The starting design is an antibody Fv with no confidently modelled position on its target, Protein EGO2 from Saccharomyces cerevisiae. All structures and binding outcomes here come from computational prediction, not measurement.

Target: MEAEKQSDIKGTIAFDTHGNVIESTGVGSQRIEDIGDLSKVTLDAEGFAQVQGDSLLVHLYKRNDITLAVYTSAQ

Starting design: VH: QVQLQESGPGLVKPSETLSLTCTVSGFTVSSYDNHWVRQAPGKGLEWLGVITLHGDTYYNTPFTSRLTISVDTSKNQFSLKLSSVTAADTAVYYCARALALYLDHWGQGTLVTVSS VL: EIVLTQSPDFQSVTPKEKVTITCRASQSARPPLHWYQQKPDQSPKLLIKHINILQSGIPSRFSGSGSGTDFTLTINSLEAEDAATYYCQQEYRWPLTFGQGTKLEIK

In silico complex, binder last:
């Protein structure tokens, strides 16, 4: 049981292929400028990637033209 | 302010095509992914498919041969056609808008009965 | 296809009690996993998005948690208005799937 990992979501950003913000929550609302770098990340065949930051880990999920960035604590 | 409203015939004969339209307001239909979901009487929710903001369509596996979802940007509408219907297609049909990979607004639903 | 199996199918509950509803996925799922509330004769309403993020306007007595294959919706102090059917839904992998629903009734 790993509920602890998922309860660590600190915020989100959803954005389109042009970098327009669809929605942001939590710390994501203070990190909108990350979109420029996040939009350039190479995703795997299933549309996912992880990006390690200083204090935060960003999980990317892309479906069609919408990218969801989920911010969690770096462990 | 964001609203979706289903419309179409409430009664469809077996083997014919079920045709529904979702009229949206408070947003532009081609700026979001838009979904169809149905619920047979007394049953749970069943995802039918989506038309994306690009105009691409994806359908749930049981419906790939019978379902067409389309958009009319000039009328701010998207539509569903389900061919060769049977009594098993009797359900309340919902249209819904996706925001950030979740369905944030739903229409009121419309009951379609498939009966002779 | 990710099959979502909810537990229980039905529960009769007393106001102010804590209620826990579970959603088990047939394979690992991730943040595009959500909870909807549907009251009789109404359309579904989003409660919780991405496992544990409360939708705007939803009371704080609702919470979500989980990872991997096991997810929960918790109502900490049940209100009479919470009598409804609850559905989990995933969009981590297409096709979108819903759990079969959990119906809560007030004693």
């Amino acid at each position: 049981m790993e509920a602890e990992k998922q309860s660590d979501i600190k915020g989100t950003i959803a954005f389109d292929t042009h970098g327009n913000v669809i929605e942001s929550t939590g710390v994501g609302s203070q990190r909108i400028e990350d979109i420029g770098d996040l939009s350039k990340v190479t995703l795997d065949a299933e549309g996912f990637a992880q990006v390690q930051g200083d204090s935060l880990l960003v999980h990317l999920y892309k479906r069609n033209d919408i990218t969801l960035a989920v911010y969690t604590s770096a462990q | 302010q964001v609203q979706l409203q289903e419309s179409g015939p409430g009664l469809v004969k077996p083997s014919e095509t079920l045709s529904l339209t979702c009229t949206v307001s408070g947003f532009t239909v081609s700026s979001y992914d838009n979904h169809w979901v149905r619920q047979a009487p007394g049953k749970g929710l069943e995802w039918l498919g989506v038309i994306t903001l690009h105009g691409d369509t994806y359908y749930n596996t049981p419906f790939t041969s019978r379902l067409t979802i389309s958009v009319d940007t000039s009328k701010n509408q998207f539509s569903l056609k389900l061919s060769s219907v049977t009594a098993a297609d009797t359900a309340v049909y919902y249209c819904a808008r996706a925001l950030a990979l979740y369905l944030d607004h739903w229409g009121q639903g419309t009951l379609v009965t498939v009966s002779s | 296809e990710i099959v979502l199996t909810q537990s229980p199918d039905f529960q009769s509950v007393t106001p102010k009690e804590k209620v826990t509803i579970t959603c088990r996925a047939s394979q690992s799922a991730r943040p595009p996993l959500h909870w909807y509330q549907q009251k009789p004769d109404q359309s579904p309403k989003l409660l919780i998005k991405h496992i544990n993020i409360l939708q705007s306007g939803i009371p704080s007595r609702f919470s979500g948690s989980g990872s991997g294959t096991d997810f929960t919706l918790t109502i900490n102090s049940l209100e009479a208005e919470d009598a409804a059917t609850y559905y989990c839904q995933q969009e981590y992998r297409w096709p979108l799937t819903f759990g079969q629903g959990t119906k809560l009734e007030i004693k």

Residues are numbered sequentially along each chain. Each variant is compared with the reference, the best design so far, which changes only when predicted binding improves.

## Light 31 and 53

Problem: What do light P31L and I53N do together?

Solution: Predicted binding is unchanged. Neither design has a reliable pose, so there are no contacts to interpret.

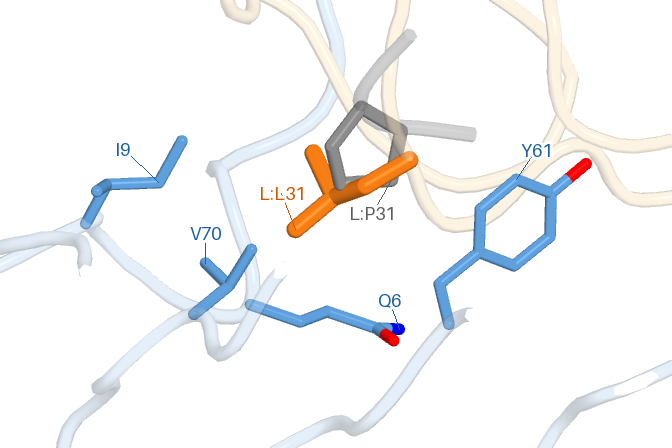
Light P31L with target Gln6, Ile9, Tyr61 and Val70, showing the old side chain in gray, the new in orange and target residues in blue. The close-ups each come from a single predicted structure, whose polar contacts are dashed; the text goes by what most predictions agree on, which may be fewer bonds.

## Light 93

Problem: How does light R93H fare?

Solution: It is predicted to bind about as well. With this CDR-L3 charge largely removed, the antibody's placement remains uncertain.

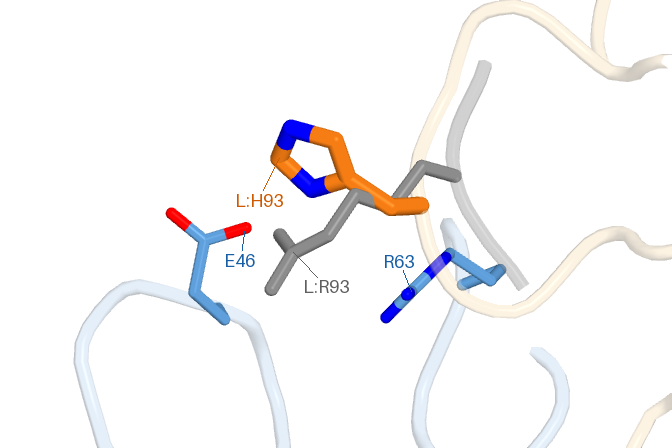
Light R93H with target Glu46 and Arg63.

## Heavy 52 and 100

Problem: What follows from heavy T52F and A100F?

Solution: Predicted binding is reduced. Both substitutions add aromatic bulk, but without a settled pose the cause is unclear.

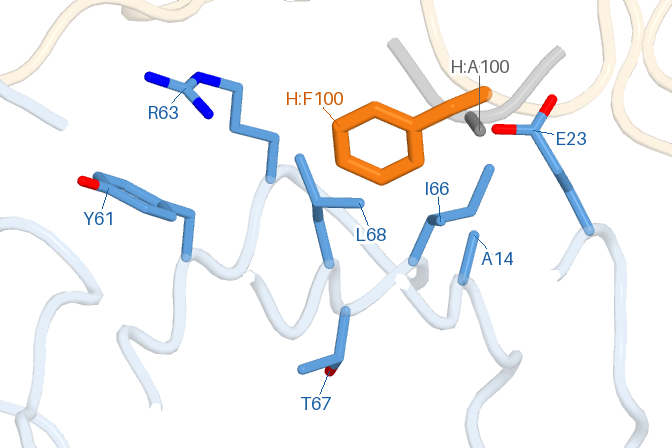
Heavy A100F with target Ala14, Ile66 and Leu68.

## Light 30 and 50

Problem: How do light R30D and H50W affect the design?

Solution: This variant is predicted to bind worse. It still lacks a dependable pose, and the charge reversal cannot be judged apart from the larger ring.

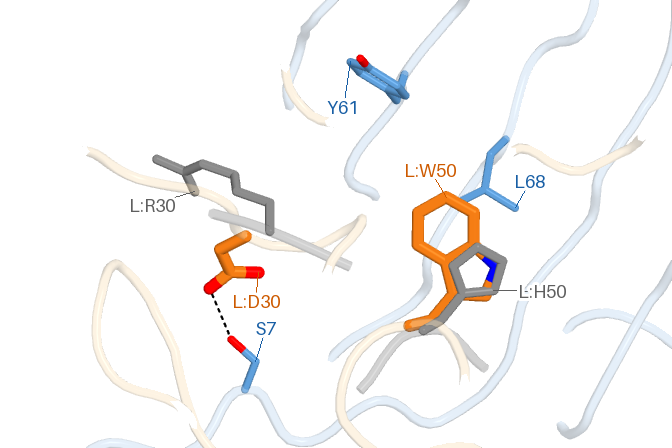
Light R30D and H50W with target Ser7, Tyr61 and Leu68.

## Heavy 101 and light 94

Problem: What happens with heavy L101F and light W94Y?

Solution: Predicted binding is improved, and both substitutions enter the reference. The antibody now has a defined pose. In CDR-H3, heavy Phe101 lies against target Tyr61, Lys62, Arg63, Ile66 and Leu68, where a broad ring plausibly suits the nonpolar portions of these strand residues. In CDR-L3, light Tyr94 rests on target Arg63 and hydrogen-bonds to Asn64. Either substitution, or both, could be responsible.

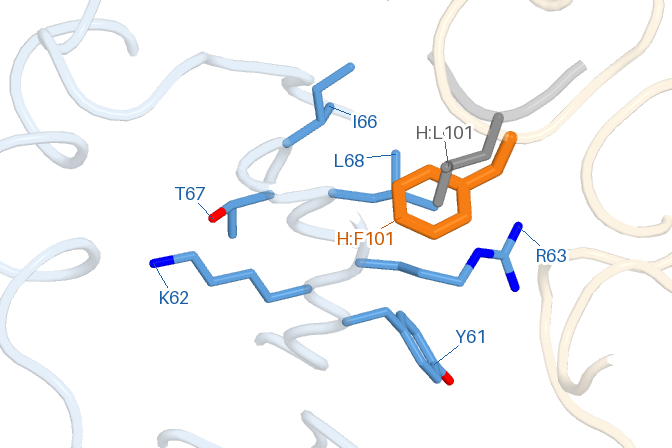
Heavy L101F with target Tyr61, Lys62, Arg63, Ile66 and Leu68.

## Heavy 54

Problem: What is the effect of heavy H54N?

Solution: Predicted binding holds level. Like histidine, asparagine in this CDR-H2 position hydrogen-bonds to target Asp65, which may explain why it is tolerated despite less packing.

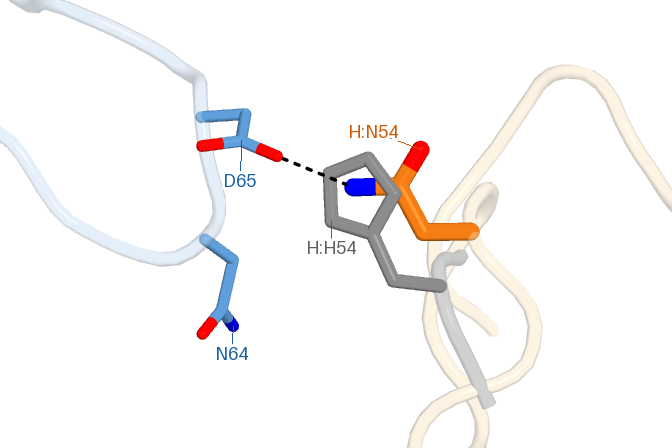
Heavy H54N with target Asn64 and Asp65.

## Heavy 99 and light 28

Problem: How does a variant with heavy L99H and light S28H compare?

Solution: It is predicted to bind similarly. Heavy Leu99 packs against target Ile22, which histidine only grazes. Light His28, unlike serine, reaches target Met1 and hydrogen-bonds to the Glu2 backbone. The loss and gain may cancel.

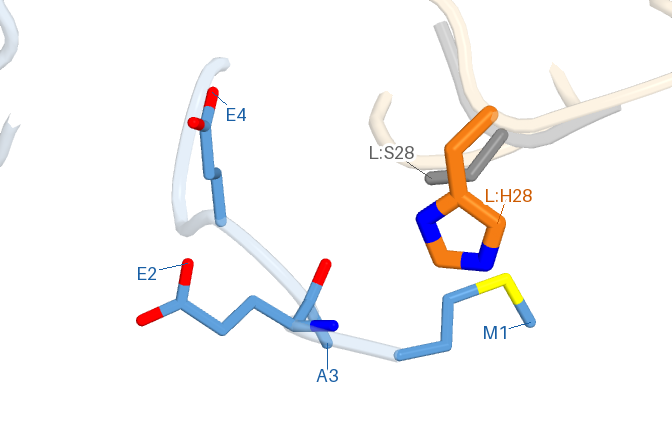
Light S28H with target Met1, Glu2, Ala3 and Glu4.

## Light 50

Problem: What does light H50F do?

Solution: Predicted binding is reduced. Light His50 in CDR-L2 sits against target Leu68, and with phenylalanine the whole pose becomes uncertain. Tryptophan here was also part of a poorer variant, so histidine's smaller size or polarity may matter.

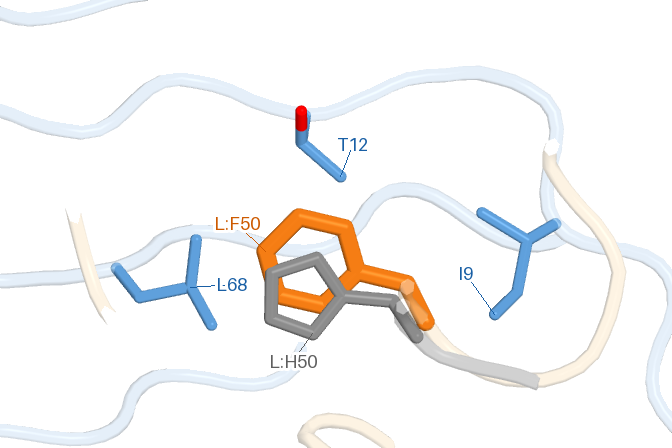
Light H50F with target Ile9, Thr12 and Leu68.

## Heavy 102 and light 93

Problem: What results from heavy Y102H with light R93D?

Solution: Predicted binding is about the same. The hydrogen bond from heavy Tyr102 to target Glu23 goes, as does the salt bridge from light Arg93 to target Glu46. New contacts may compensate, including hydrogen bonds from the CDR-L1 backbone to target Gln6.

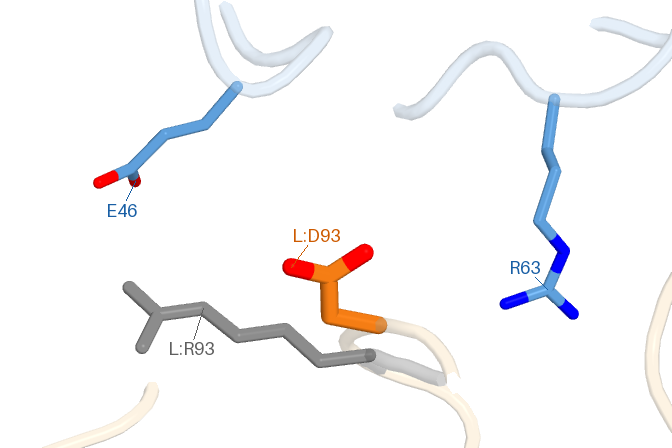
Light R93D with target Glu46 and Arg63.

## Light 52

Problem: How does the design respond to light N52M?

Solution: Predicted binding is unchanged. Light Asn52 touches target Ile9, and the longer methionine also reaches Lys5 and Gln6. Packing lost elsewhere, including between light Ile53 and target Ile9, may offset this.

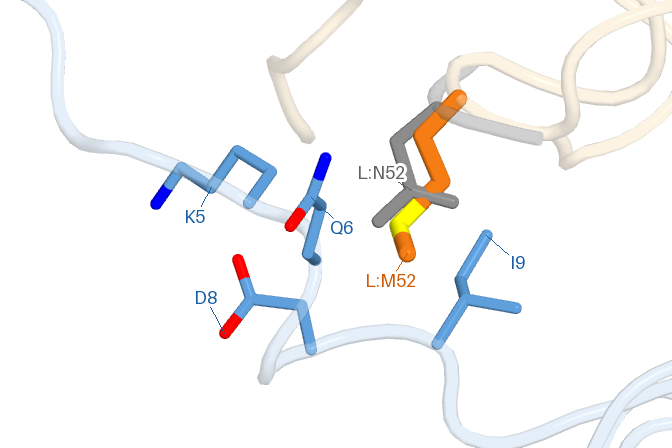
Light N52M with target Lys5, Gln6, Asp8 and Ile9.

## Light 49 and 94

Problem: What happens with light K49Y and Y94R?

Solution: The variant is predicted to bind worse, and its placement becomes unreliable. Tyrosine cannot reproduce the salt bridge from light Lys49, a framework residue, to target Glu23. Replacing light Tyr94 with arginine would put a positive charge beside target Arg63. Either could explain the decline.

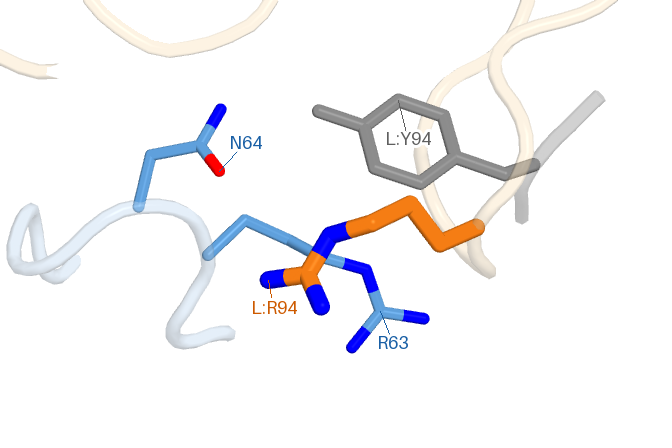
Light Y94R with target Arg63 and Asn64.

## Heavy 98

Problem: How does heavy A98E fare?

Solution: It is predicted to bind far better and becomes the reference. Heavy Ala98 in CDR-H3 makes no consistent target contact, whereas glutamate forms a salt bridge with target Arg63. Its added reach and complementary charge probably account for the gain.

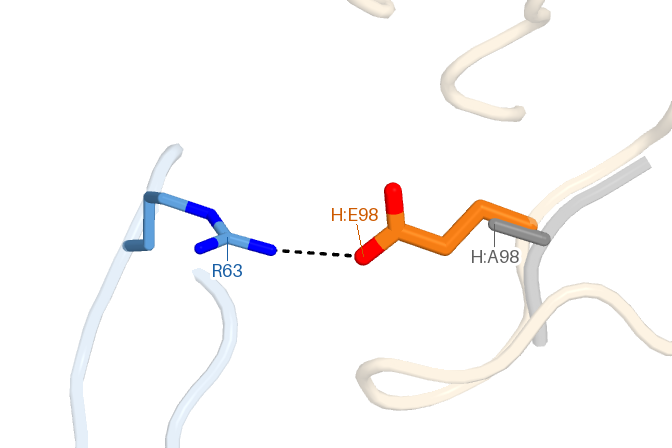
Heavy A98E with target Arg63.

## Light 31

Problem: What does light P31L do alone in the current reference?

Solution: Predicted binding is slightly improved, and the substitution is kept. In CDR-L1, proline contacts target Ile9, Tyr61 and Val70. Leucine contacts His59, Tyr61 and Val70 and adds a backbone hydrogen bond to Tyr61, perhaps because the backbone is freed from proline's ring. Earlier, light I53N or the unsettled pose may have masked this small benefit.

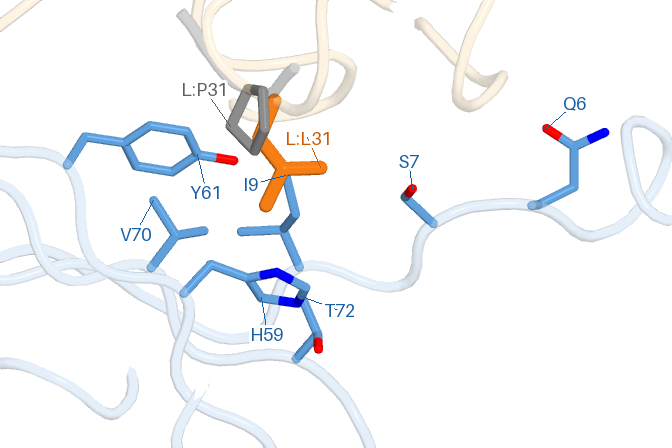
Light P31L with target Ile9, His59, Tyr61 and Val70.

## Heavy 54 again

Problem: How does heavy H54N behave in this reference?

Solution: Predicted binding is again unchanged. Asparagine gives up packing against target Asn64 and Asp65 but keeps the Asp65 hydrogen bond, suggesting that the ring is dispensable.

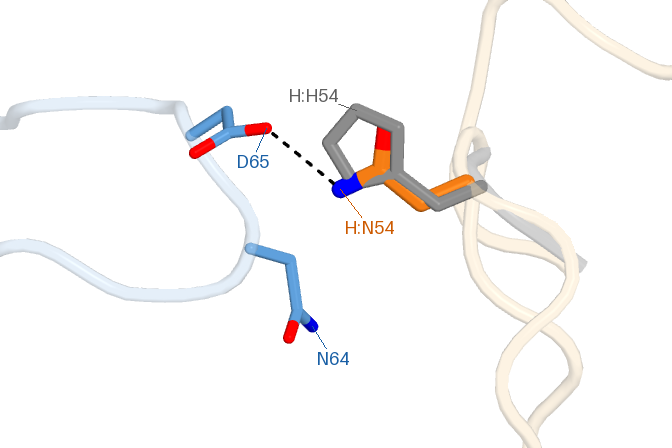
Heavy H54N beside target Asn64 and Asp65.

## Heavy 53 and light 30

Problem: What do heavy L53K and light R30G do together?

Solution: The variant is predicted to bind about as well. Heavy Lys53 retains leucine's contact with target Ile66 and adds a hydrogen bond to the Asn64 backbone. Light Gly30 loses nearly all of arginine's packing against target Phe48 and Tyr61. These effects may balance.

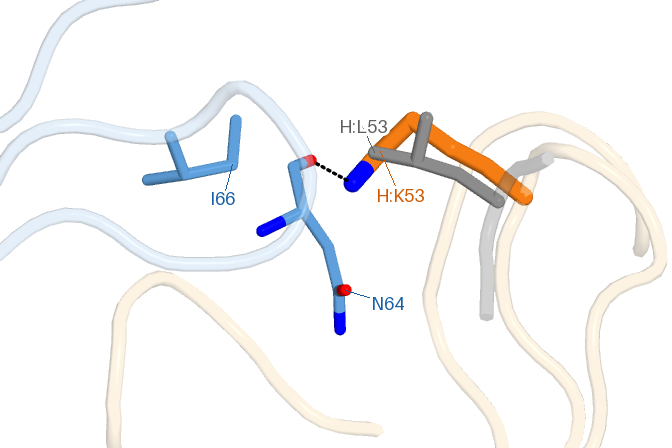
Heavy L53K with target Asn64 and Ile66.

## Heavy 100 and light 52

Problem: What follows from heavy A100G and light N52Y?

Solution: Predicted binding is reduced. Either residue at heavy 100 only brushes target Ala14, Ile66 and Leu68. Light Tyr52 extends packing from target Ile9 to Asp8 and hydrogen-bonds to the backbone of both, but light Gly66 loses its hydrogen bonds to target Ser7. That loss, or glycine loosening CDR-H3, may outweigh the additions.

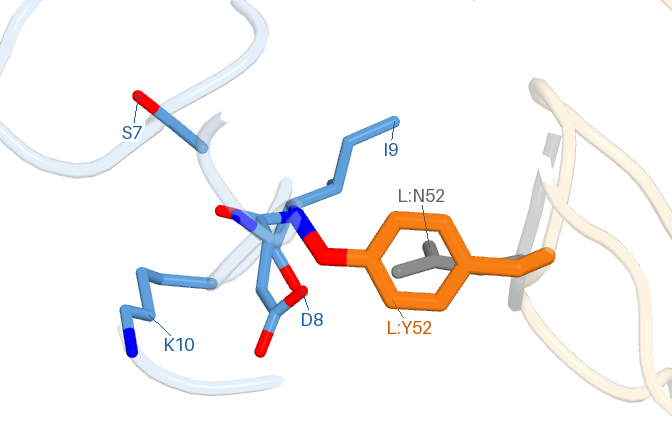
Light N52Y with target Ser7, Asp8, Ile9 and Lys10.

## Light 32 and 92

Problem: How do light P32L and Y92L affect the design?

Solution: The variant is predicted to bind better, and both substitutions are kept. Both leucines lie against target Tyr61, as their predecessors do, while the hydrogen bonds from light Tyr92 to target Glu46 and Arg63 disappear. The contacts do not explain the gain, and neither substitution can be credited alone.

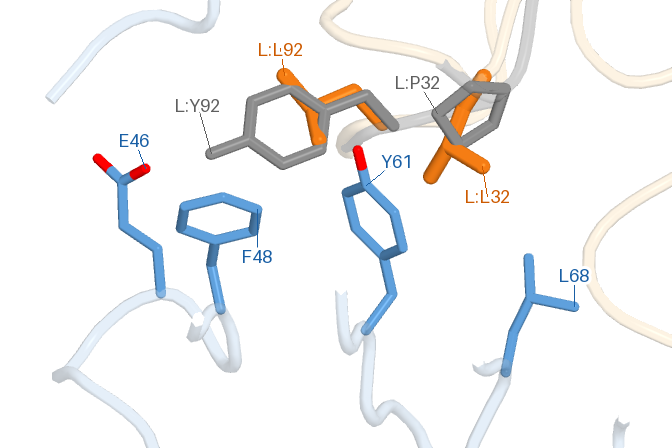
Light P32L and Y92L with target Glu46, Phe48, Tyr61 and Leu68.

## What the predictions favor

The last variant is the best overall and is predicted to bind far better than the start. It carries heavy A98E and L101F with light P31L, P32L, Y92L and W94Y.

Final design: VH: QVQLQESGPGLVKPSETLSLTCTVSGFTVSSYDNHWVRQAPGKGLEWLGVITLHGDTYYNTPFTSRLTISVDTSKNQFSLKLSSVTAADTAVYYCARELAFYLDHWGQGTLVTVSS VL: EIVLTQSPDFQSVTPKEKVTITCRASQSARLLLHWYQQKPDQSPKLLIKHINILQSGIPSRFSGSGSGTDFTLTINSLEAEDAATYYCQQELRYPLTFGQGTKLEIK

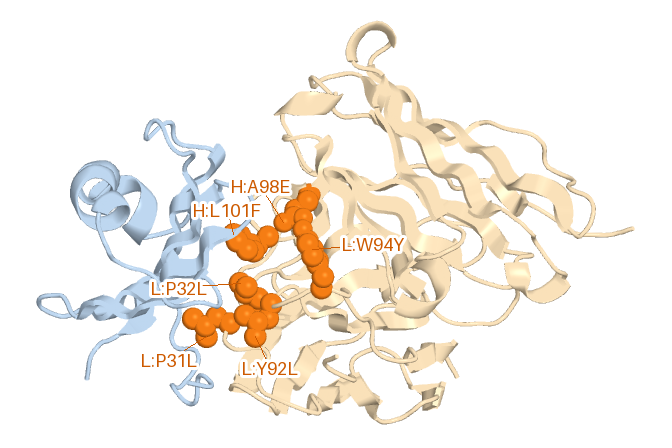
The final complex, with the target pale blue, the binder pale orange and side chains that differ from the start as orange spheres.

The predictions favor an interface centered on target Arg63 and Tyr61. The clearest preference is an acidic side chain at heavy 98, which pairs with target Arg63 alongside light Glu91. Around target Tyr61, the best design places an aromatic ring at heavy 101 and leucines at light 31, 32 and 92, though only light Leu31 is tested alone.

Polar groups surround this core. Light Tyr94 hydrogen-bonds to target Asn64, histidine or asparagine at heavy 54 serves target Asp65, and light Lys49 pairs with target Glu23.

The predictions disfavor replacing light His50 with a larger, less polar ring. They also disfavor heavy T52F with A100F, light R30D with H50W, light K49Y with Y94R, and heavy A100G with light N52Y, without singling out either partner. Variants that reach further along the target's N-terminus from light 28 or 52 show no net predicted benefit.